# Mutating a nanobody against a DUF4625 domain-containing protein

The target was a DUF4625 domain-containing protein from a Bacteroidota bacterium: MKKFIPLISILTIIAFSCAKDQKATIRFCDFISLNEPCIGESTEFPVKSKVWVLLKLNTPSNGETITGNLYALNGNKKVFIGAQDFKLDPGESYAIDYMVFNDRGEFMVEFINEEGNSLVKKRIKIL

The starting nanobody, numbered sequentially along its chain, was: QVQLQESGGGLVQAGGSLRLSCAASGNTNSLYRMGWYRQAPGKEREFVAAIHPVLEPAYADSVKGRFTISRDNAKNTVYLQMNSLKPEDTAVYYCASNNKEYWGQGTQVTVSS

A model of the two together, with the target as the first chain:
Amino acid sequence: MKKFIPLISILTIIAFSCAKDQKATIRFCDFISLNEPCIGESTEFPVKSKVWVLLKLNTPSNGETITGNLYALNGNKKVFIGAQDFKLDPGESYAIDYMVFNDRGEFMVEFINEEGNSLVKKRIKIL
Amino acid sequence: QVQLQESGGGLVQAGGSLRLSCAASGNTNSLYRMGWYRQAPGKEREFVAAIHPVLEPAYADSVKGRFTISRDNAKNTVYLQMNSLKPEDTAVYYCASNNKEYWGQGTQVTVSS
Repeated sequence: MKKFIPLISILTIIAFSCAKDQKATIRFCDFISLNEPCIGESTEFPVKSKVWVLLKLNTPSNGETITGNLYALNGNKKVFIGAQDFKLDPGESYAIDYMVFNDRGEFMVEFINEEGNSLVKKRIKIL
Repeated sequence: QVQLQESGGGLVQAGGSLRLSCAASGNTNSLYRMGWYRQAPGKEREFVAAIHPVLEPAYADSVKGRFTISRDNAKNTVYLQMNSLKPEDTAVYYCASNNKEYWGQGTQVTVSS
């Protein structure tokens, strides 16, 4: 009884703190347009489809480049497979671009600033 | 592809107003961002304003409170309302779409003192 309560509390705090400390959000969409901000929002997409990425910063950009790092997830391993820069003009809070995944599997998209600090990360499954 | 055409530029006295228009044609369903940029002689092209899908517009600090970007109901035309114009606003103004993949030819704005 005593040992379970502290361990559960520690794990809950760590998970909650990681979610609370993210400085941006990622949405994956089938389509984005001026009229339709995110159609077909999902975390699962077909291989070789365009996966639209809506990145929202919690604080407006000062004009620095934000890099989306892409990792393949294989069991316990995280393998870097590419990067894509998302540039925002000063004062913008949103960046929009698409990614195409050529292989099936589970991936992690992580956005970092020019200093290398992680802003947000999100898993995506390619079917 | 998308074609962009700016209009509404001209000569205006300091303190005056102009309204720029950017008309988009072609594959306009692919548009997810519209923005205004400007380039004065001998200077780098600089950001002015942008509009995103149903999202808060963004402005360069130098134009905040004086310029307003908007989009009409047809959603293929974006406007830049420029008020309290200064000689420093003199430039060629360009419309750009998406991640600056498509550009118009520009429209000259000249603000005399």

Every structure and binding outcome here was predicted by computation, and none was measured.

1. The first round changed nanobody Arg33 to Val, Ile51 to Leu and Tyr59 to Trp, and predicted binding was greatly reduced. The variant could not be placed reliably on the target. Arg33 had formed salt bridges with target Asp89 and Glu92, while the other two only grazed the surface, so the lost charge was the likeliest cause.

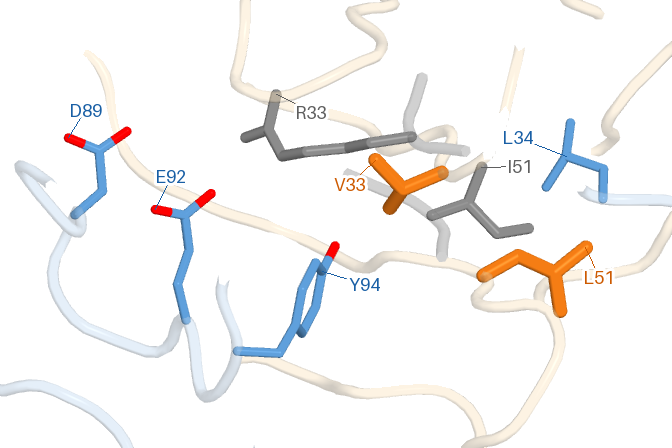
Arg33 to Val and Ile51 to Leu near target Leu34, Asp89 and Glu92, with old side chains gray, new ones orange and target residues blue. These views use one predicted model apiece and draw its polar contacts as dashes; some don't hold up in repeat predictions, and the text doesn't count them.

2. Pro53 to Phe with Ala58 to Lys scored far below the starting design. No dependable complex emerged. Pro53 had nestled against target Ser33, Leu34, Pro37 and Ile96, and Ala58 against Glu92, so larger side chains may have crowded either spot.

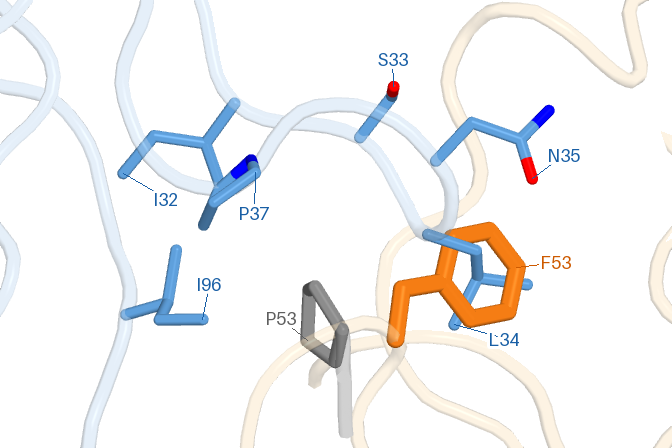
Pro53 to Phe, overlaid on the earlier pose, near target Ser33, Leu34, Pro37 and Ile96.

3. Val54 to Gly and Leu55 to Gly improved predicted binding, and this variant became the current lead. The old CDR2 side chains had rested on target Pro37 and Tyr94. Both glycines instead made backbone hydrogen bonds to target Leu34, and Gly54 also to Ser33. A slimmer, more flexible loop probably let the backbones meet.

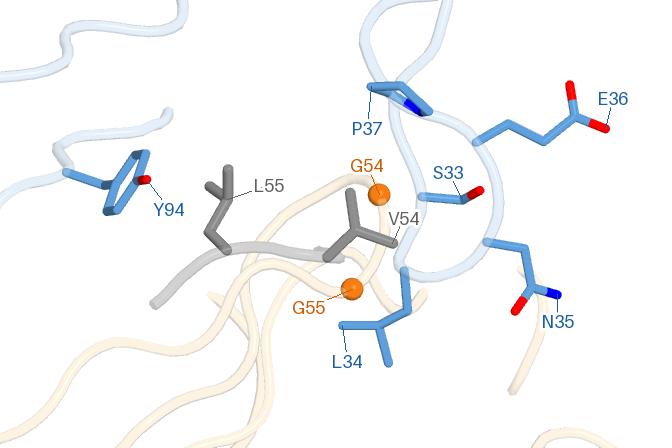
Val54 to Gly and Leu55 to Gly near target Ser33, Leu34, Pro37 and Tyr94.

4. Leu31 to Thr, Gly55 to Pro and Glu56 to Met gave a much poorer predicted binder than the current lead. Positions 31 and 55 lost their backbone hydrogen bonds to target Leu34; proline, notably, has no amide hydrogen to donate. Met56 lay against target Tyr94 but lacked the glutamate's hydrogen bond to it and salt bridge to target Lys56.

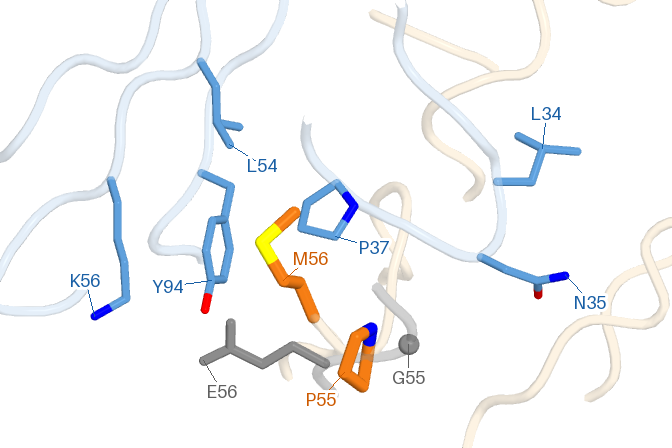
Glu56 to Met and Gly55 to Pro near target Leu34, Lys56 and Tyr94.

5. On its own, Glu56 to Asn sharply reduced predicted binding. The nanobody's placement became uncertain. Asparagine is shorter and neutral, which suggested that this lead relied on glutamate reaching target Lys56 and Tyr94.

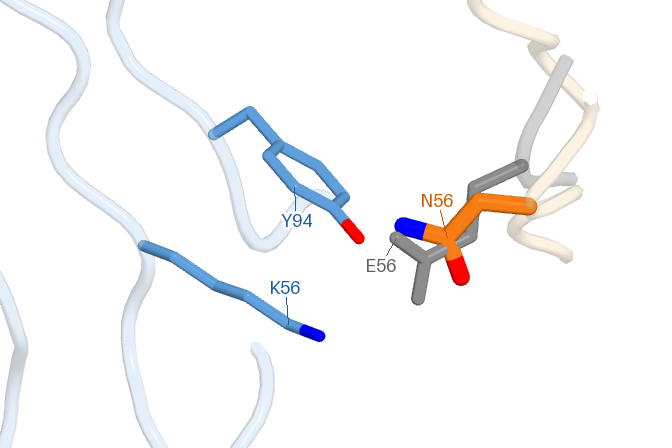
Glu56 to Asn, overlaid on the earlier pose, near target Lys56 and Tyr94.

6. With Gly54 to Leu, the design scored below the current lead. The leucine touched target Pro37, Leu54 and Tyr94, but the backbone hydrogen bonds from nanobody positions 54 and 55 disappeared, as did the Glu56 salt bridge. The added hydrophobic contact apparently did not repay those losses.

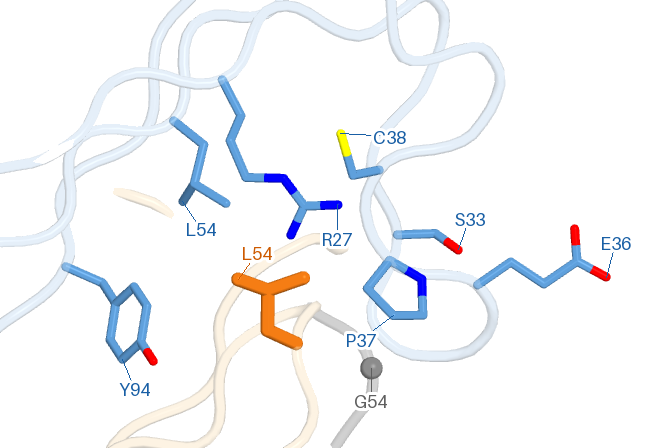
Gly54 to Leu near target Ser33, Pro37, Leu54 and Tyr94.

7. Next came Tyr32 to Glu, Glu56 to Phe and Asn99 to Leu, and predicted binding was greatly reduced. No convincing bound arrangement was found. Tyr32 had covered a largely hydrophobic target patch of Ile32, Ser33, Trp52 and Ile96, an unlikely home for a charge. Yet Glu56's polar contacts and Asn99's hydrogen bond to the target Ile96 backbone were also at stake.

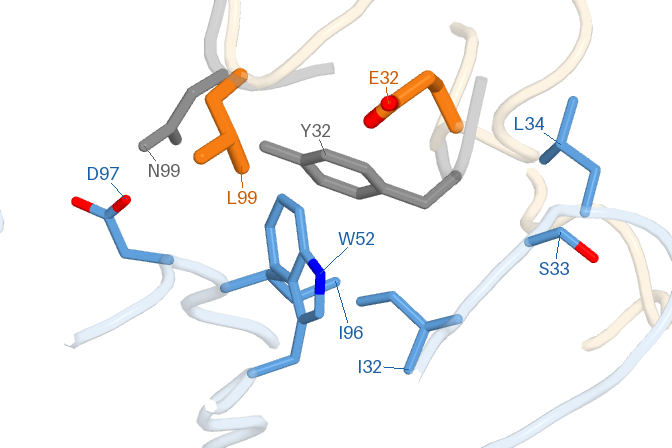
Tyr32 to Glu and Asn99 to Leu, overlaid on the earlier pose, near target Ile32, Trp52 and Ile96.

8. Leu31 to Ile, Tyr32 to Ile and Lys100 to Ser scored far below the current lead. The modelled complex was too uncertain to read. The mutations removed both the CDR1 aromatic ring and the CDR3 charge that had paired with target Asp89, and either could have mattered.

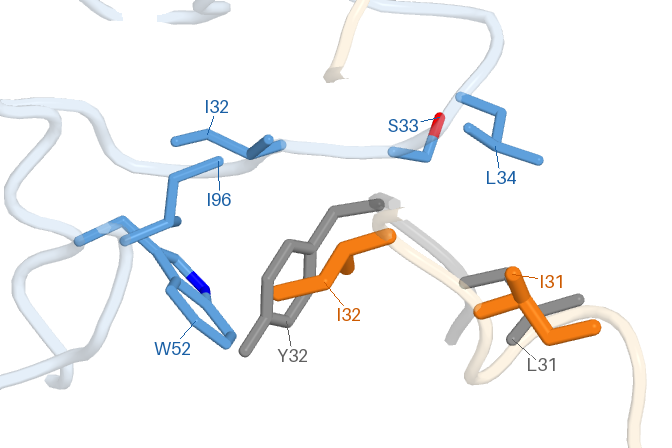
Tyr32 to Ile and Leu31 to Ile near target Leu34, Trp52 and Ile96.

9. Changing Arg33 to Ile and Lys100 to His made a far poorer predicted binder. It had no reliable position on the target. Arg33 had paired with target Glu92 and Lys100 with Asp89. Histidine is mostly neutral, so this acidic loop was probably left without positive partners.

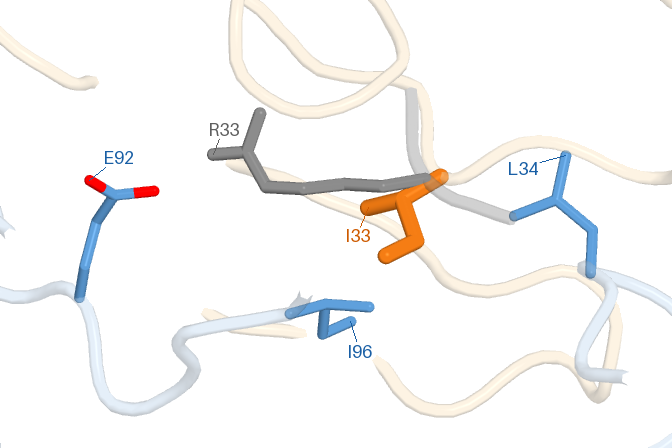
Arg33 to Ile, overlaid on the earlier pose, near target Leu34, Glu92 and Ile96.

10. Lys100 to Arg greatly improved predicted binding and was carried forward. Where lysine had reached only target Asp89, arginine bridged Asp89 and Glu92 and leaned on Lys87. Its broad guanidinium group seemed suited to serving two carboxylates. Nanobody Arg33 also regained its salt bridge to Asp89.

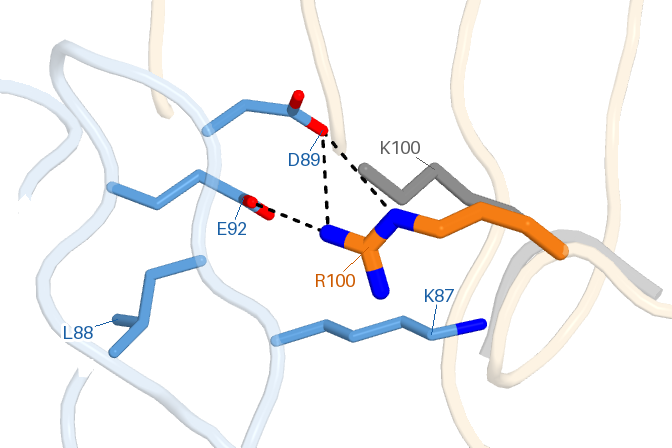
Lys100 to Arg near target Lys87, Asp89 and Glu92.

11. His52 to Tyr reduced predicted binding relative to this new lead. Tyrosine stayed against target Tyr94 but traded a hydrogen bond to Glu92 for one to the Ser93 backbone. Nanobody Arg33 and Tyr37 both let go of target Asp89, which may explain the cost.

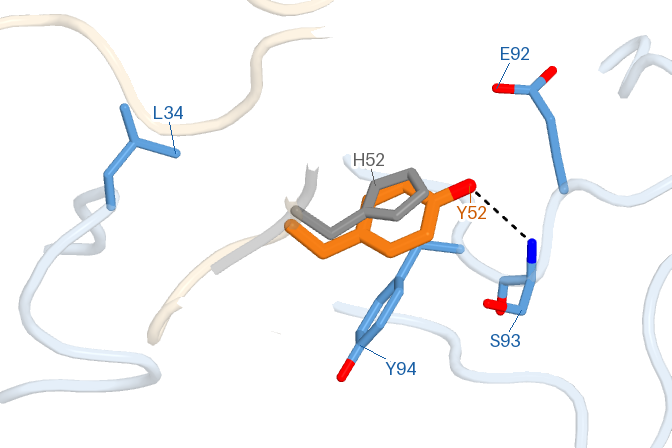
His52 to Tyr near target Glu92, Ser93 and Tyr94.

12. After Tyr32 to Phe and Gly55 to Leu, predicted binding was essentially unchanged, and the current lead stayed. Phe32 kept the contacts with target Ile32, Trp52 and Ile96, suggesting that the hydroxyl was dispensable. Leu55 reached target Tyr94, but nanobody Glu56 stopped resting on that ring.

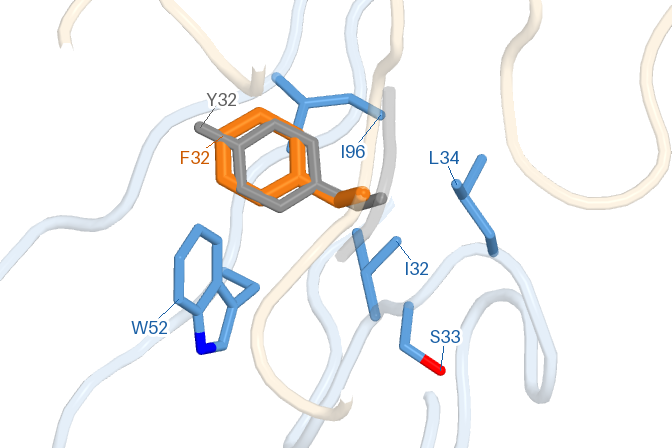
Tyr32 to Phe near target Ile32, Trp52 and Ile96.

13. Pro53 to Phe, now alone, scored far below the current lead. The ring spread onto target Leu34, Leu54 and Tyr94, while His52 lost its packing against target Glu92, and Arg100 against Lys87. These contacts hardly explained so large a drop; perhaps proline's rigidity shaped the loop.

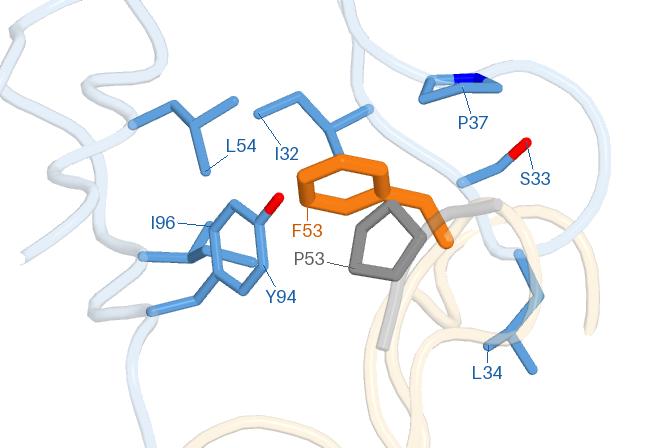
Pro53 to Phe near target Ile32, Pro37, Leu54, Tyr94 and Ile96.

14. Pairing Tyr32 to Phe with His52 to Tyr produced a poorer predicted binder. Phe32 held the hydrophobic patch, and this time Tyr52 kept the hydrogen bond to target Glu92. As in round 11, though, Arg33 and Tyr37 lost target Asp89, a plausible shared cause.

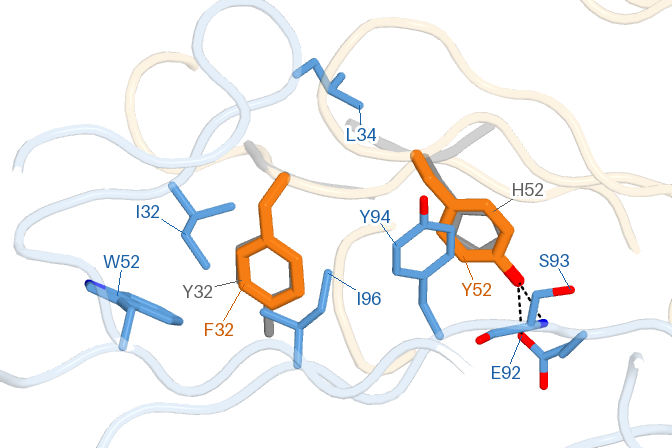
Tyr32 to Phe and His52 to Tyr near target Trp52, Glu92, Ser93 and Tyr94.

15. Asn29 to Ser, His52 to Tyr and Pro53 to Phe strongly reduced predicted binding. Position 29 only skimmed the target before and after. Both new rings met target Tyr94 and Ile96, but Arg33's bridge to Asp89 broke. Each aromatic mutation had already scored below this lead alone.

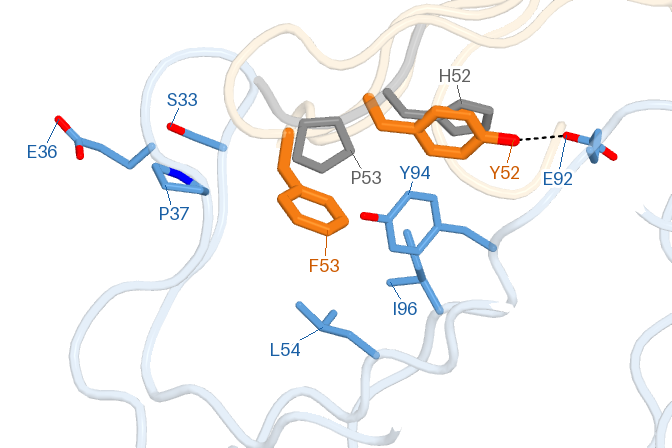
Pro53 to Phe and His52 to Tyr near target Pro37, Glu92, Tyr94 and Ile96.

16. The variant with Gly54 to Ser and Arg100 to Tyr scored far below the current lead. It yielded no trustworthy complex. Tyrosine could not replace arginine's salt bridges to target Asp89 and Glu92, although serine may also have disturbed the backbone bond to target Leu34.

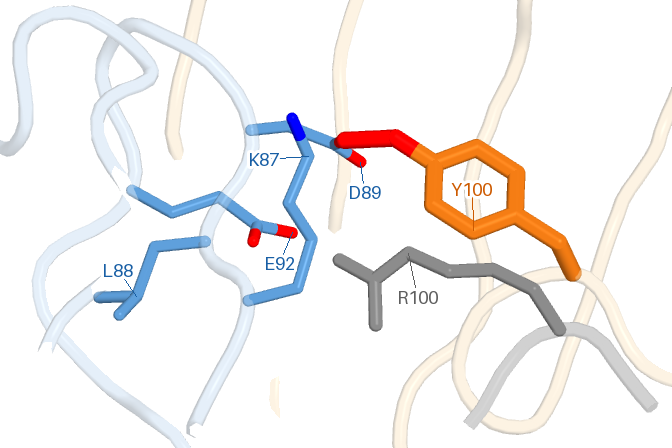
Arg100 to Tyr near target Lys87, Asp89 and Glu92.

17. Together, Tyr32 to Phe, His52 to Tyr and Gly55 to Leu gave a better predicted binder, which became the current lead. Phe32 held its patch, Tyr52 hydrogen-bonded to target Glu92 and touched Tyr94, and Leu55 lay against target Pro37 and Tyr94. Pro53 shifted onto target Leu34, Asn35 and Glu36, and the Asp89 contacts survived. Only Leu55 distinguished this variant from round 14, so it probably helped the loop accommodate Tyr52.

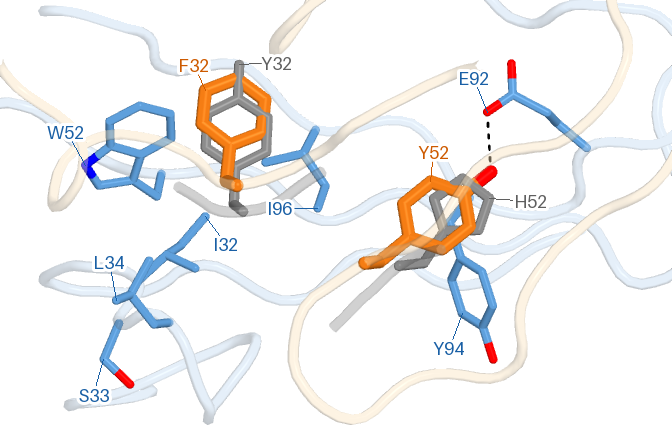
Tyr32 to Phe and His52 to Tyr near target Ile32, Trp52, Glu92 and Tyr94.

18. Reverting Phe32 to Tyr left predicted binding about unchanged, and the current lead was kept. Tyrosine still met target Trp52 and Ile96, though not Ile32, while Asn99 gained a hydrogen bond to target Asp97. Either ring appeared to serve.

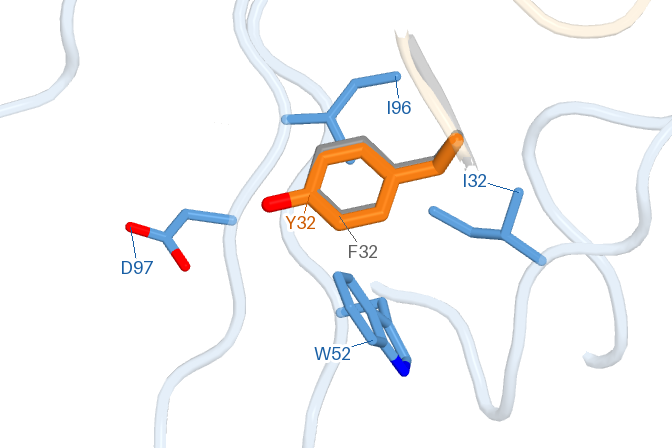
Phe32 to Tyr near target Ile32, Trp52, Ile96 and Asp97.

The best design overall came from round 17 and was a far better predicted binder than the start. With Leu55 restored, its net mutations were Tyr32 to Phe, His52 to Tyr, Val54 to Gly and Lys100 to Arg: QVQLQESGGGLVQAGGSLRLSCAASGNTNSLFRMGWYRQAPGKEREFVAAIYPGLEPAYADSVKGRFTISRDNAKNTVYLQMNSLKPEDTAVYYCASNNREYWGQGTQVTVSS

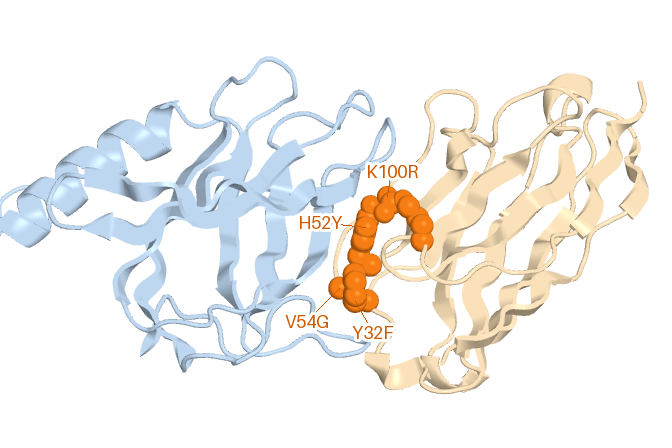
The whole final complex, with the target pale blue, the nanobody pale orange and side chains that differ from the start as orange spheres.

So what did this target want? The predictions favored arginines at nanobody positions 33 and 100 facing target Asp89 and Glu92, supported by framework Tyr37 and Phe47. They favored Phe or Tyr at position 32 over the hydrophobic patch around target Trp52 and Ile96, with Asn99 bonding to the nearby backbone. In CDR2 they preferred Pro53 and Gly54, and Tyr52 helped only alongside Leu55, both against target Tyr94.

The changes to avoid, by these predictions, were bulky residues at positions 53 and 54, even when they added contacts, and loss of Glu56, at least beside two glycines. Removing either positive charge or the ring at position 32 also looked costly, though those losses were only tested alongside other mutations.